# Fitting a nanobody to a bacterial ferritin

The site on this gammaproteobacterial ferritin mixes two kinds of chemistry. Aromatic and aliphatic side chains from helices and loops lie among acidic and basic ones, so a binder has to cover nonpolar surface while accommodating charges that are costly to take out of water.

Target sequence: MIQKEMIAHLNKQLNLELFSSNLYLQMSVWCNNNKLLEGCKFFKQQSNEEMNHMYRLFDYLNDSDSTPRIGAIDAPPEHFPSFKDIIQFSYDHEKMISKRIHKISHYATEIQDYRTFHFLKWYVSEQYEEERMFKSILDRIELINSDMHGLYFIDQSLKEIRKV

Starting nanobody (VHH): QVQLQESGGGLVQAGGSLRLSCAASGNIDVIIIMGWYRQAPGKEREFVAGIYISLPKYADSVKGRFTISRDNAKNTVYLQMNSLKPEDTAVYYCAAKDFRGSKEYWGQGTQVTVSS

Modelled complex:
Amino acid sequence: MIQKEMIAHLNKQLNLELFSSNLYLQMSVWCNNNKLLEGCKFFKQQSNEEMNHMYRLFDYLNDSDSTPRIGAIDAPPEHFPSFKDIIQFSYDHEKMISKRIHKISHYATEIQDYRTFHFLKWYVSEQYEEERMFKSILDRIELINSDMHGLYFIDQSLKEIRKV
Amino acid sequence: QVQLQESGGGLVQAGGSLRLSCAASGNIDVIIIMGWYRQAPGKEREFVAGIYISLPKYADSVKGRFTISRDNAKNTVYLQMNSLKPEDTAVYYCAAKDFRGSKEYWGQGTQVTVSS
């Protein structure tokens, strides 16, 4: 049985993953409205992956005779100045999530909850890949002119980064 | 628990400048929005400026005069207020929100008075 304080941390993380799903879905809408069609697909798929991250926490809580709790979640931001700002925001968001995963993992060792510590290793690895992915897109944007040709090229390059 | 501490208020002549600071402490790793609201005597609290992770937003009445910024290393948000007008006179409150919907945190407020 998971300790009460850990259940609270995991539920907060579960709801943060739901927020991330909504965030990326809203970014997909932004991309479509700005005629960035591969960006639209990319962020829609990213939204689905965050939903799967939430379900993994959901299943862990249920399998541990604990209660997952779905809470209220704020609407994500709708307006961004540019595609670069969307990628920068996504990168910063994933870095914030990584810090939280590390804090929860550390807490698990403090209370000798090694089952939860082991469970969270998947998230540690996943967050490394998420940060790396958004950083690579941001680096490409910084190497290319921000004109319409450069933006189209970046949009098309998203096909290579996301293959599911 | 998140605690917010404002500083930098005071009395200033019209056309002058002030810089407000709001330092956050406690469990701040999930704070998505930080920002400033103000309340003049007899009026409702109104939004002034906010920063959503890295994206700033401003009320129309302060666009071009106020600048919000964030120092992640110090967990501090700043409001640079330029070209101050008497109608900017108010108590300025720092506010923070996490992703949990209606969960909001507020500072105690700092007085800004702009004399003509």

The structures and binding changes described here all come from computation, and none has been measured. Numbering runs sequentially along each chain, without an antibody scheme. A script chooses the edits and applies them to the incumbent, the best design so far.

At the start, the nanobody's CDR1 sets D29 and V30 against target R100, and I32 against target F19. In CDR2, Y52, I53 and L55 cover the region around target F89. In CDR3, F99 lies on a helix, while K97 and the loop's backbone engage target D74. Both chains have an arginine at position 100.

Variant 1. When Y52N is introduced, the predicted complex is weaker. Binder Y52 rests against target F19, P77 and F89, whereas the asparagine variant cannot be placed reliably. A short polar amide is probably a poor substitute for a ring among these nonpolar groups.

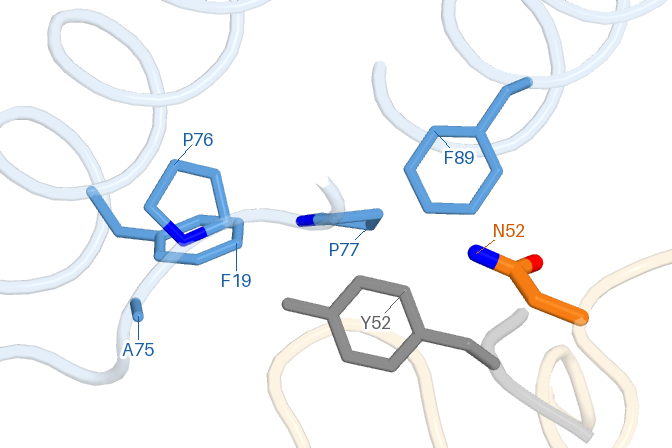
Y52N beside target F19, P77 and F89, with the old side chain gray, the new one orange and target residues blue. Dashes in these pictures mark polar contacts in a single prediction; the description keeps to bonds found in a majority of the models.

Variant 2. The expected effect of Y52H+R100T on affinity is strongly beneficial, and this becomes the incumbent. Binder H52 keeps target P77 and F89 but gives up F19. Binder R100 sits near the like charge of target K12, while its replacement only grazes target A72, I73 and D74. Elsewhere, binder I32 gains target M96, and G101 loses its backbone hydrogen bond to target D74. Relief of repulsion and a better-fitting ring are both plausible, but I cannot separate them.

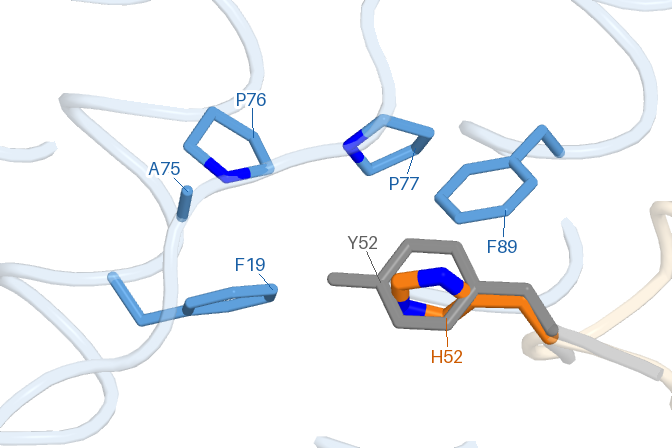
The Y52H edit with target F19, P77 and F89.

Variant 3. The binder bearing V30T is predicted to hold the target better than the incumbent, and the edit is kept. In the incumbent, V30 touches target K12, while threonine reaches both K12 and target R100. A hydroxyl on a side chain of nearly the same shape probably suits these charged neighbours.

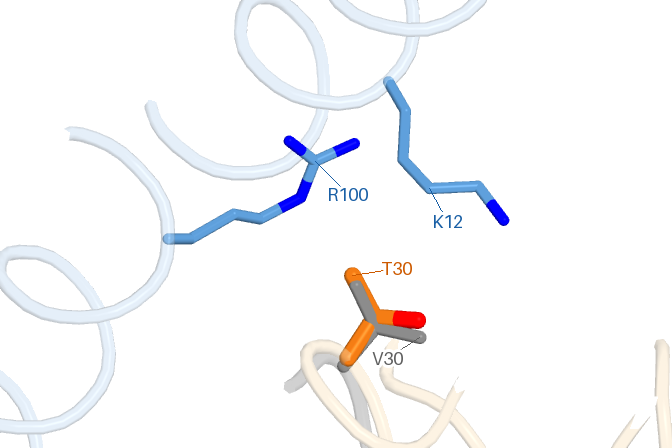
V30T with target K12 and R100.

Variant 4. In the calculations, L55Y+G101R appears to compromise binding severely. Binder L55 nestles against target F80, P81 and F89, and G101 skims target D74. The variant has no dependable binding geometry. Both edits add bulk, so either could crowd the interface.

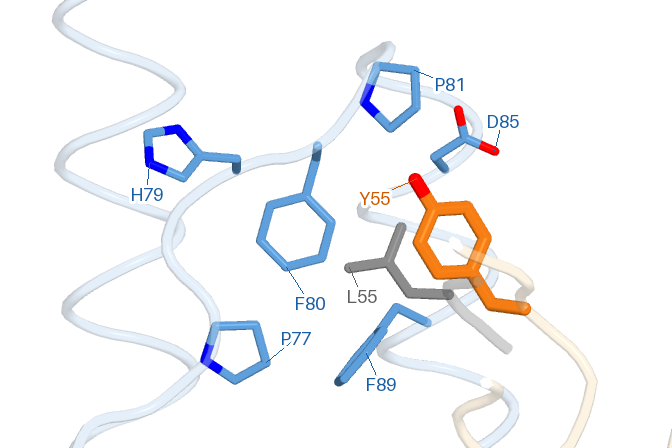
The L55Y edit with target F80, P81 and F89.

Variant 5. T100W greatly weakens predicted binding. The threonine only brushes target A72, I73 and D74, yet with tryptophan no convincing complex emerges. A lightly engaged position apparently need not have room for a large ring.

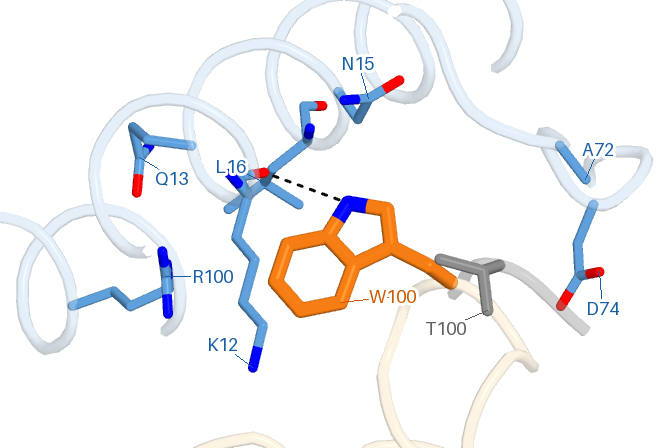
T100W with target K12, N15, A72 and D74.

Variant 6. With H52G+L55R, the modelled complex is much weaker. In the incumbent these two residues together cover target P77, F80, P81 and F89, and without them the nanobody's placement is uncertain. Removing a ring and bringing a charge to a nonpolar patch could each be costly.

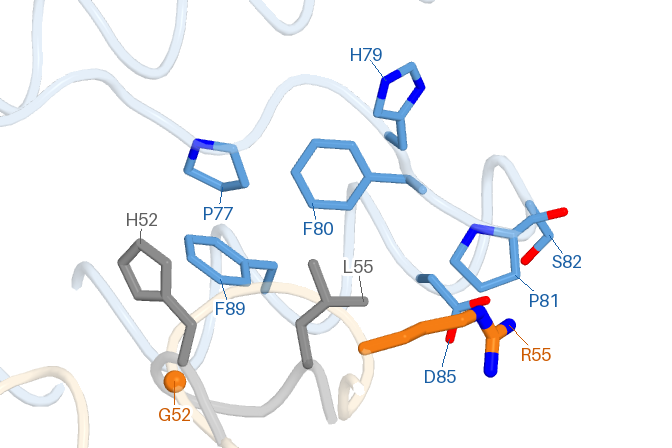
H52G+L55R laid onto the earlier design's pose, with target P77, F80, P81 and F89.

Variant 7. The computed effect of I32F+H52L on affinity is detrimental. Binder F32 adds target L16 and H93 to the existing F19 and M96, and L52 retains target P77 and F89. Binder L55 also gains target P77, and G101 recovers its hydrogen bond to target D74, but K97 loses its salt bridge there. The extra packing may not repay the loss of that charge pair.

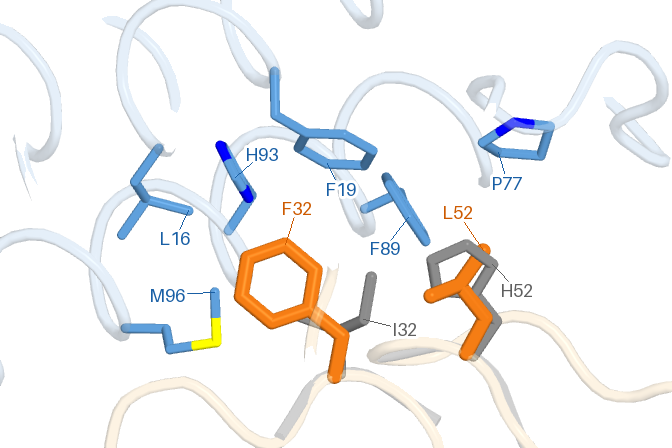
I32F+H52L with target L16, F19, P77, F89, H93 and M96.

Variant 8. The nanobody carrying D29E is expected to bind less well than the incumbent. Either acid lies against target R100 and forms salt bridges with it and K103, so the contacts do not explain the loss. The longer side chain may cost more to immobilize.

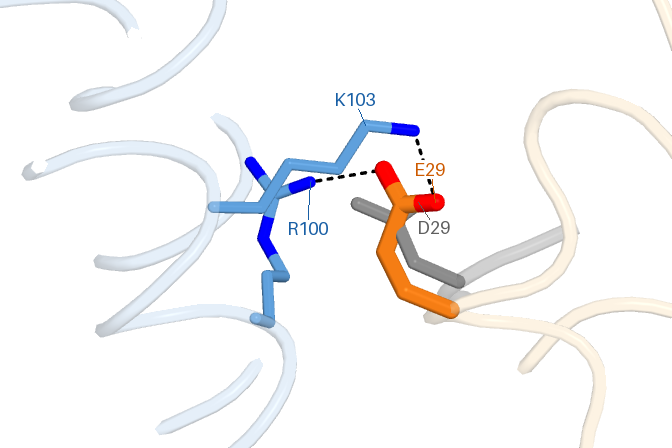
D29E with target R100 and K103.

Variant 9. As modelled, F99Y+T100L appears to impair binding badly. Binder F99 lies across target K12, N15, L16 and F19 and makes a backbone-to-backbone hydrogen bond with target D74. Tyrosine instead meets L16, F19 and M96 without that bond, while binder L100 takes over K12 and N15. CDR1 loses packing on target R100, K12 and F19 but gains some on K103, and binder S54 acquires a hydrogen bond to target D92. This looks like a shift of CDR3 that unsettles the neighbouring loops.

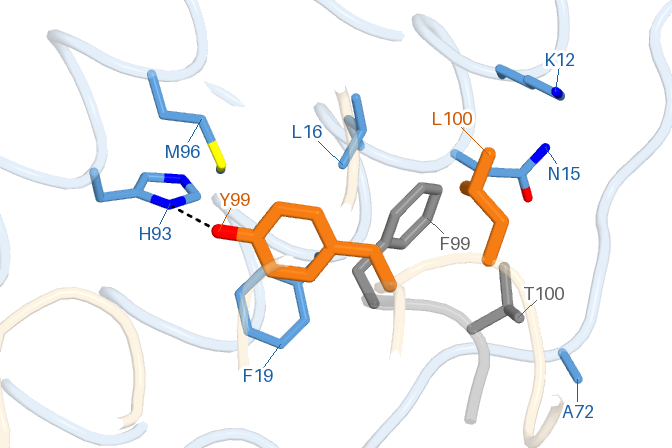
F99Y+T100L with target K12, N15, L16, F19 and M96.

Variant 10. L55Y+F99Y sharply weakens predicted binding. The original residues cover the patches around target F80 and F19, respectively, and the variant finds no trustworthy orientation. Both patches may resist a larger, hydroxyl-bearing side chain, though neither edit is tested alone.

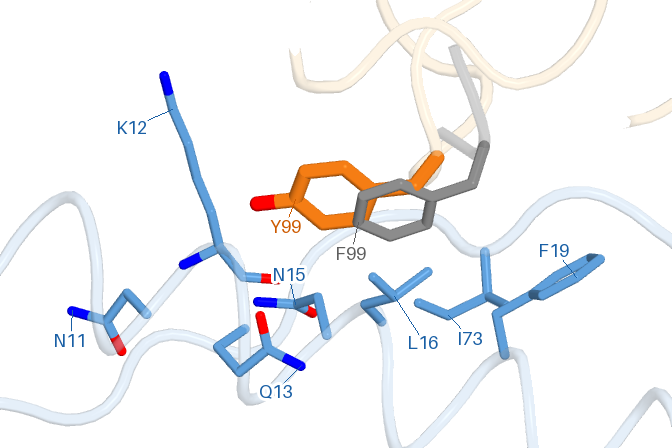
The F99Y edit with target K12, N15, L16 and F19.

Variant 11. When T30R+F99L is introduced, the computed complex is far weaker, and its geometry is too uncertain to assign new contacts. Arginine would put positive charge where threonine touches target K12 and R100. Leucine would offer less surface than phenylalanine to target L16 and F19. Either could account for the result.

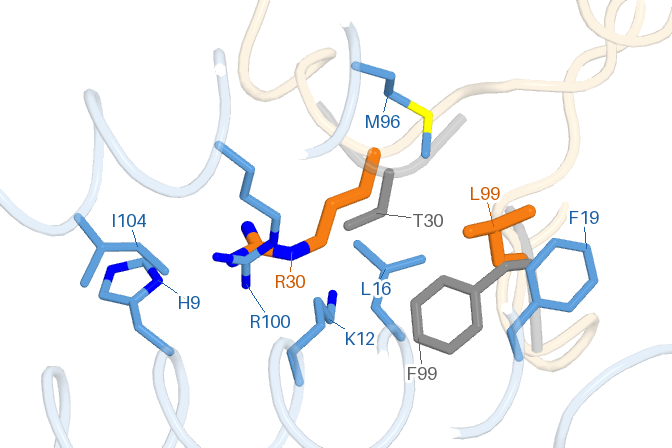
T30R+F99L laid onto the earlier design's pose, with target K12, L16, F19 and R100.

Variant 12. For S54I, the predicted effect on affinity is unfavourable. Serine makes only glancing contact with target Q88, F89 and D92. Isoleucine presses against target D85, Q88 and F89, while binder I53 loses target D92. A greasy group may be ill suited to this partly polar spot, or may displace its neighbour.

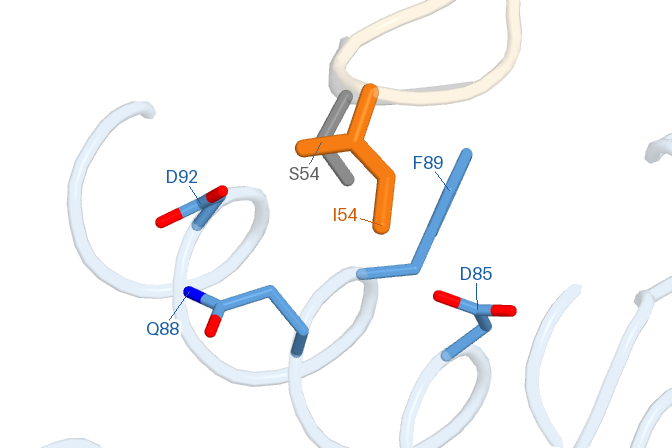
S54I with target D85, Q88, F89 and D92.

Variant 13. The binder bearing I28T+I32T is predicted to stick better than the incumbent, and replaces it. Position 28 has no persistent target contact before or after, while T32 keeps target M96 and lets go of F19. The contacts do not explain the gain, which might reflect a change in how CDR1 sits.

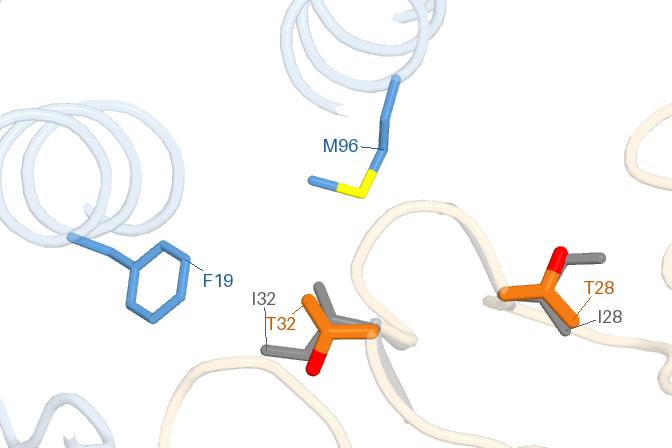
I28T+I32T with target F19 and M96.

Variant 14. By the calculations, L55I+K97H appears to compromise binding heavily. Of leucine's target partners F80, P81 and F89, isoleucine keeps only F80. Histidine loses the salt bridge to target D74, and binder T32 comes off target M96. The altered branching probably fits less well, and a short, mostly neutral histidine is an unlikely stand-in for lysine.

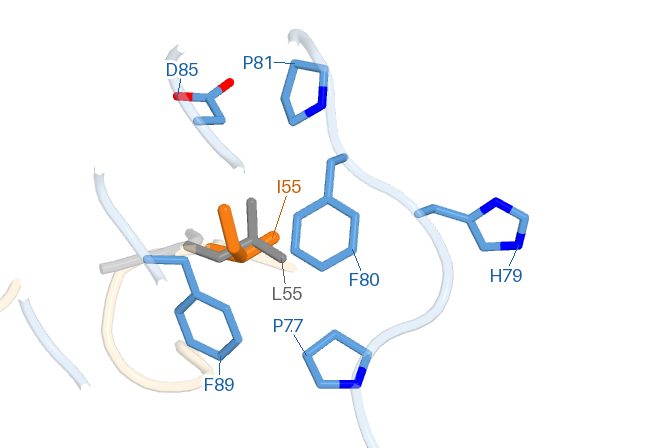
The L55I edit with target F80, P81 and F89.

Variant 15. D29K+T30R greatly weakens modelled binding. It removes the acid that pairs with target R100 and K103 and brings two positive charges toward those residues and target K12. No reliable complex results, and repulsion is the natural suspect.

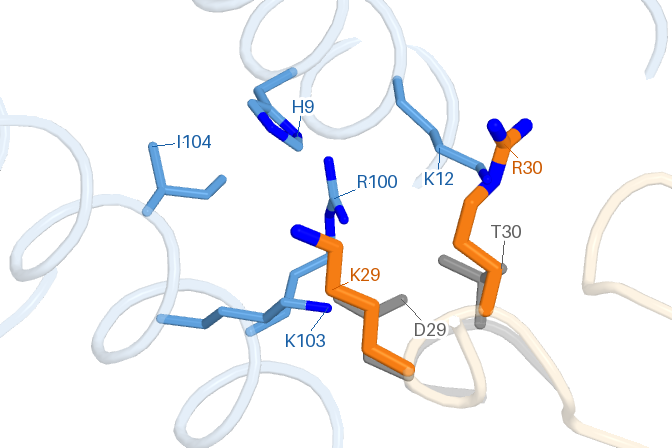
D29K+T30R laid onto the earlier design's pose, with target K12, R100 and K103.

Variant 16. With D29I+K97Y, the predicted complex is much weaker. Binder D29 pairs with target R100 and K103, and K97 with target D74. Neither replacement can form a salt bridge, and the variant cannot be positioned with confidence. This suggests that at least one of these charges matters, although poor steric fit may contribute.

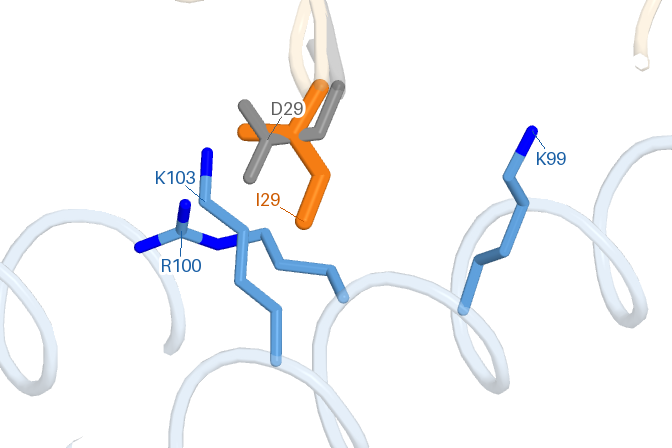
The D29I edit laid onto the earlier design's pose, with target K99, R100 and K103.

Variant 17. The expected effect of T32G+I53T on affinity is strongly detrimental. Both positions lose target M96, though T53 still touches target F89 and D92. Binder F99 picks up M96 while losing target K12, N15 and its backbone bond to D74, and binder T100 gains N15. My reading is that the smaller side chains leave a space that draws F99 out of position.

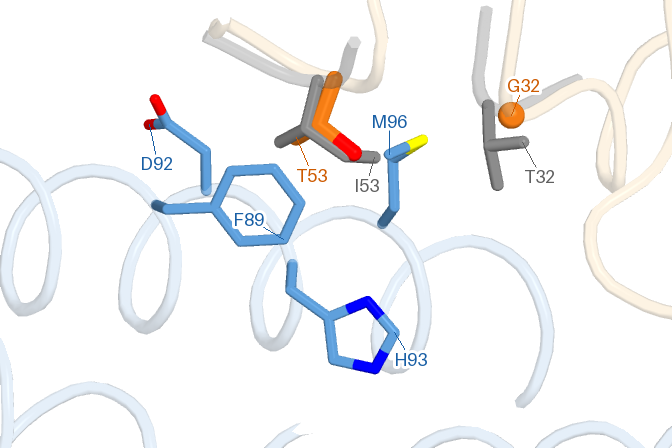
T32G+I53T with target F89, D92, H93 and M96.

Variant 18. The binder bearing K97R is predicted to stick about as well as the incumbent, so lysine stays. Both residues form the salt bridge to target D74, which suggests that a positive charge within reach matters more than the group that carries it.

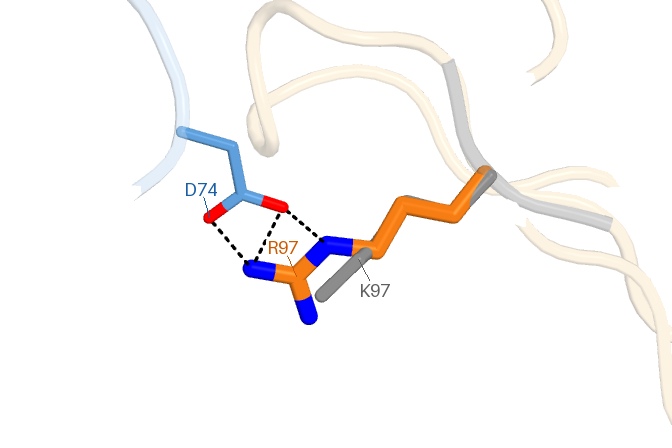
K97R with target D74.

The best design overall is variant 13, which carries I28T+V30T+I32T+Y52H+R100T. Its predicted binding is far better than that of the starting nanobody, with moderate confidence in the modelled interface.

Final sequence: QVQLQESGGGLVQAGGSLRLSCAASGNTDTITIMGWYRQAPGKEREFVAGIHISLPKYADSVKGRFTISRDNAKNTVYLQMNSLKPEDTAVYYCAAKDFTGSKEYWGQGTQVTVSS

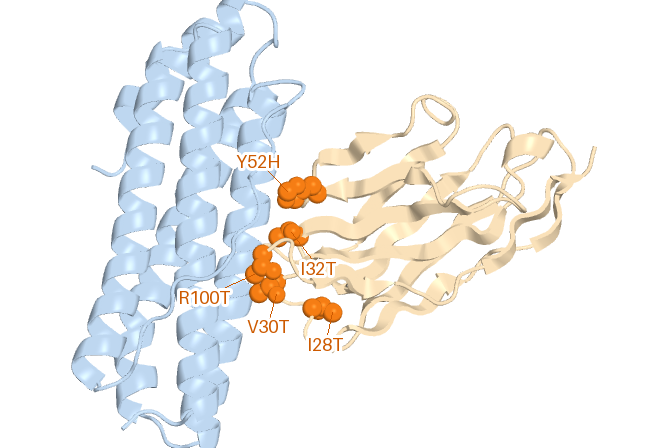
The final complex, with the target pale blue, the binder pale orange and side chains that differ from the start as orange spheres.

For this target, the predictions favor closely fitted nonpolar contacts supported by complementary charges. Binder F99 covers target K12, N15, L16, F19 and I73, with its backbone bonded to D74. In CDR2, the compact ring of H52 and the aliphatic I53 and L55 gather around target F89. Binder position 29 prefers aspartate to glutamate opposite target R100 and K103, while position 97 accepts lysine or arginine opposite target D74. Small, polar threonines suit binder positions 30, 32 and 100. Only V30T shows a benefit on its own, and the preferences at 32, 53, 55 and 99 rest wholly on paired edits.

The same predictions argue against positive charge facing the target's basic residues, large side chains at binder position 100, asparagine at 52, isoleucine at 54, and edits that dislodge F99 or give up the salt bridges. They favor preserving this fit over simply adding hydrophobic contact.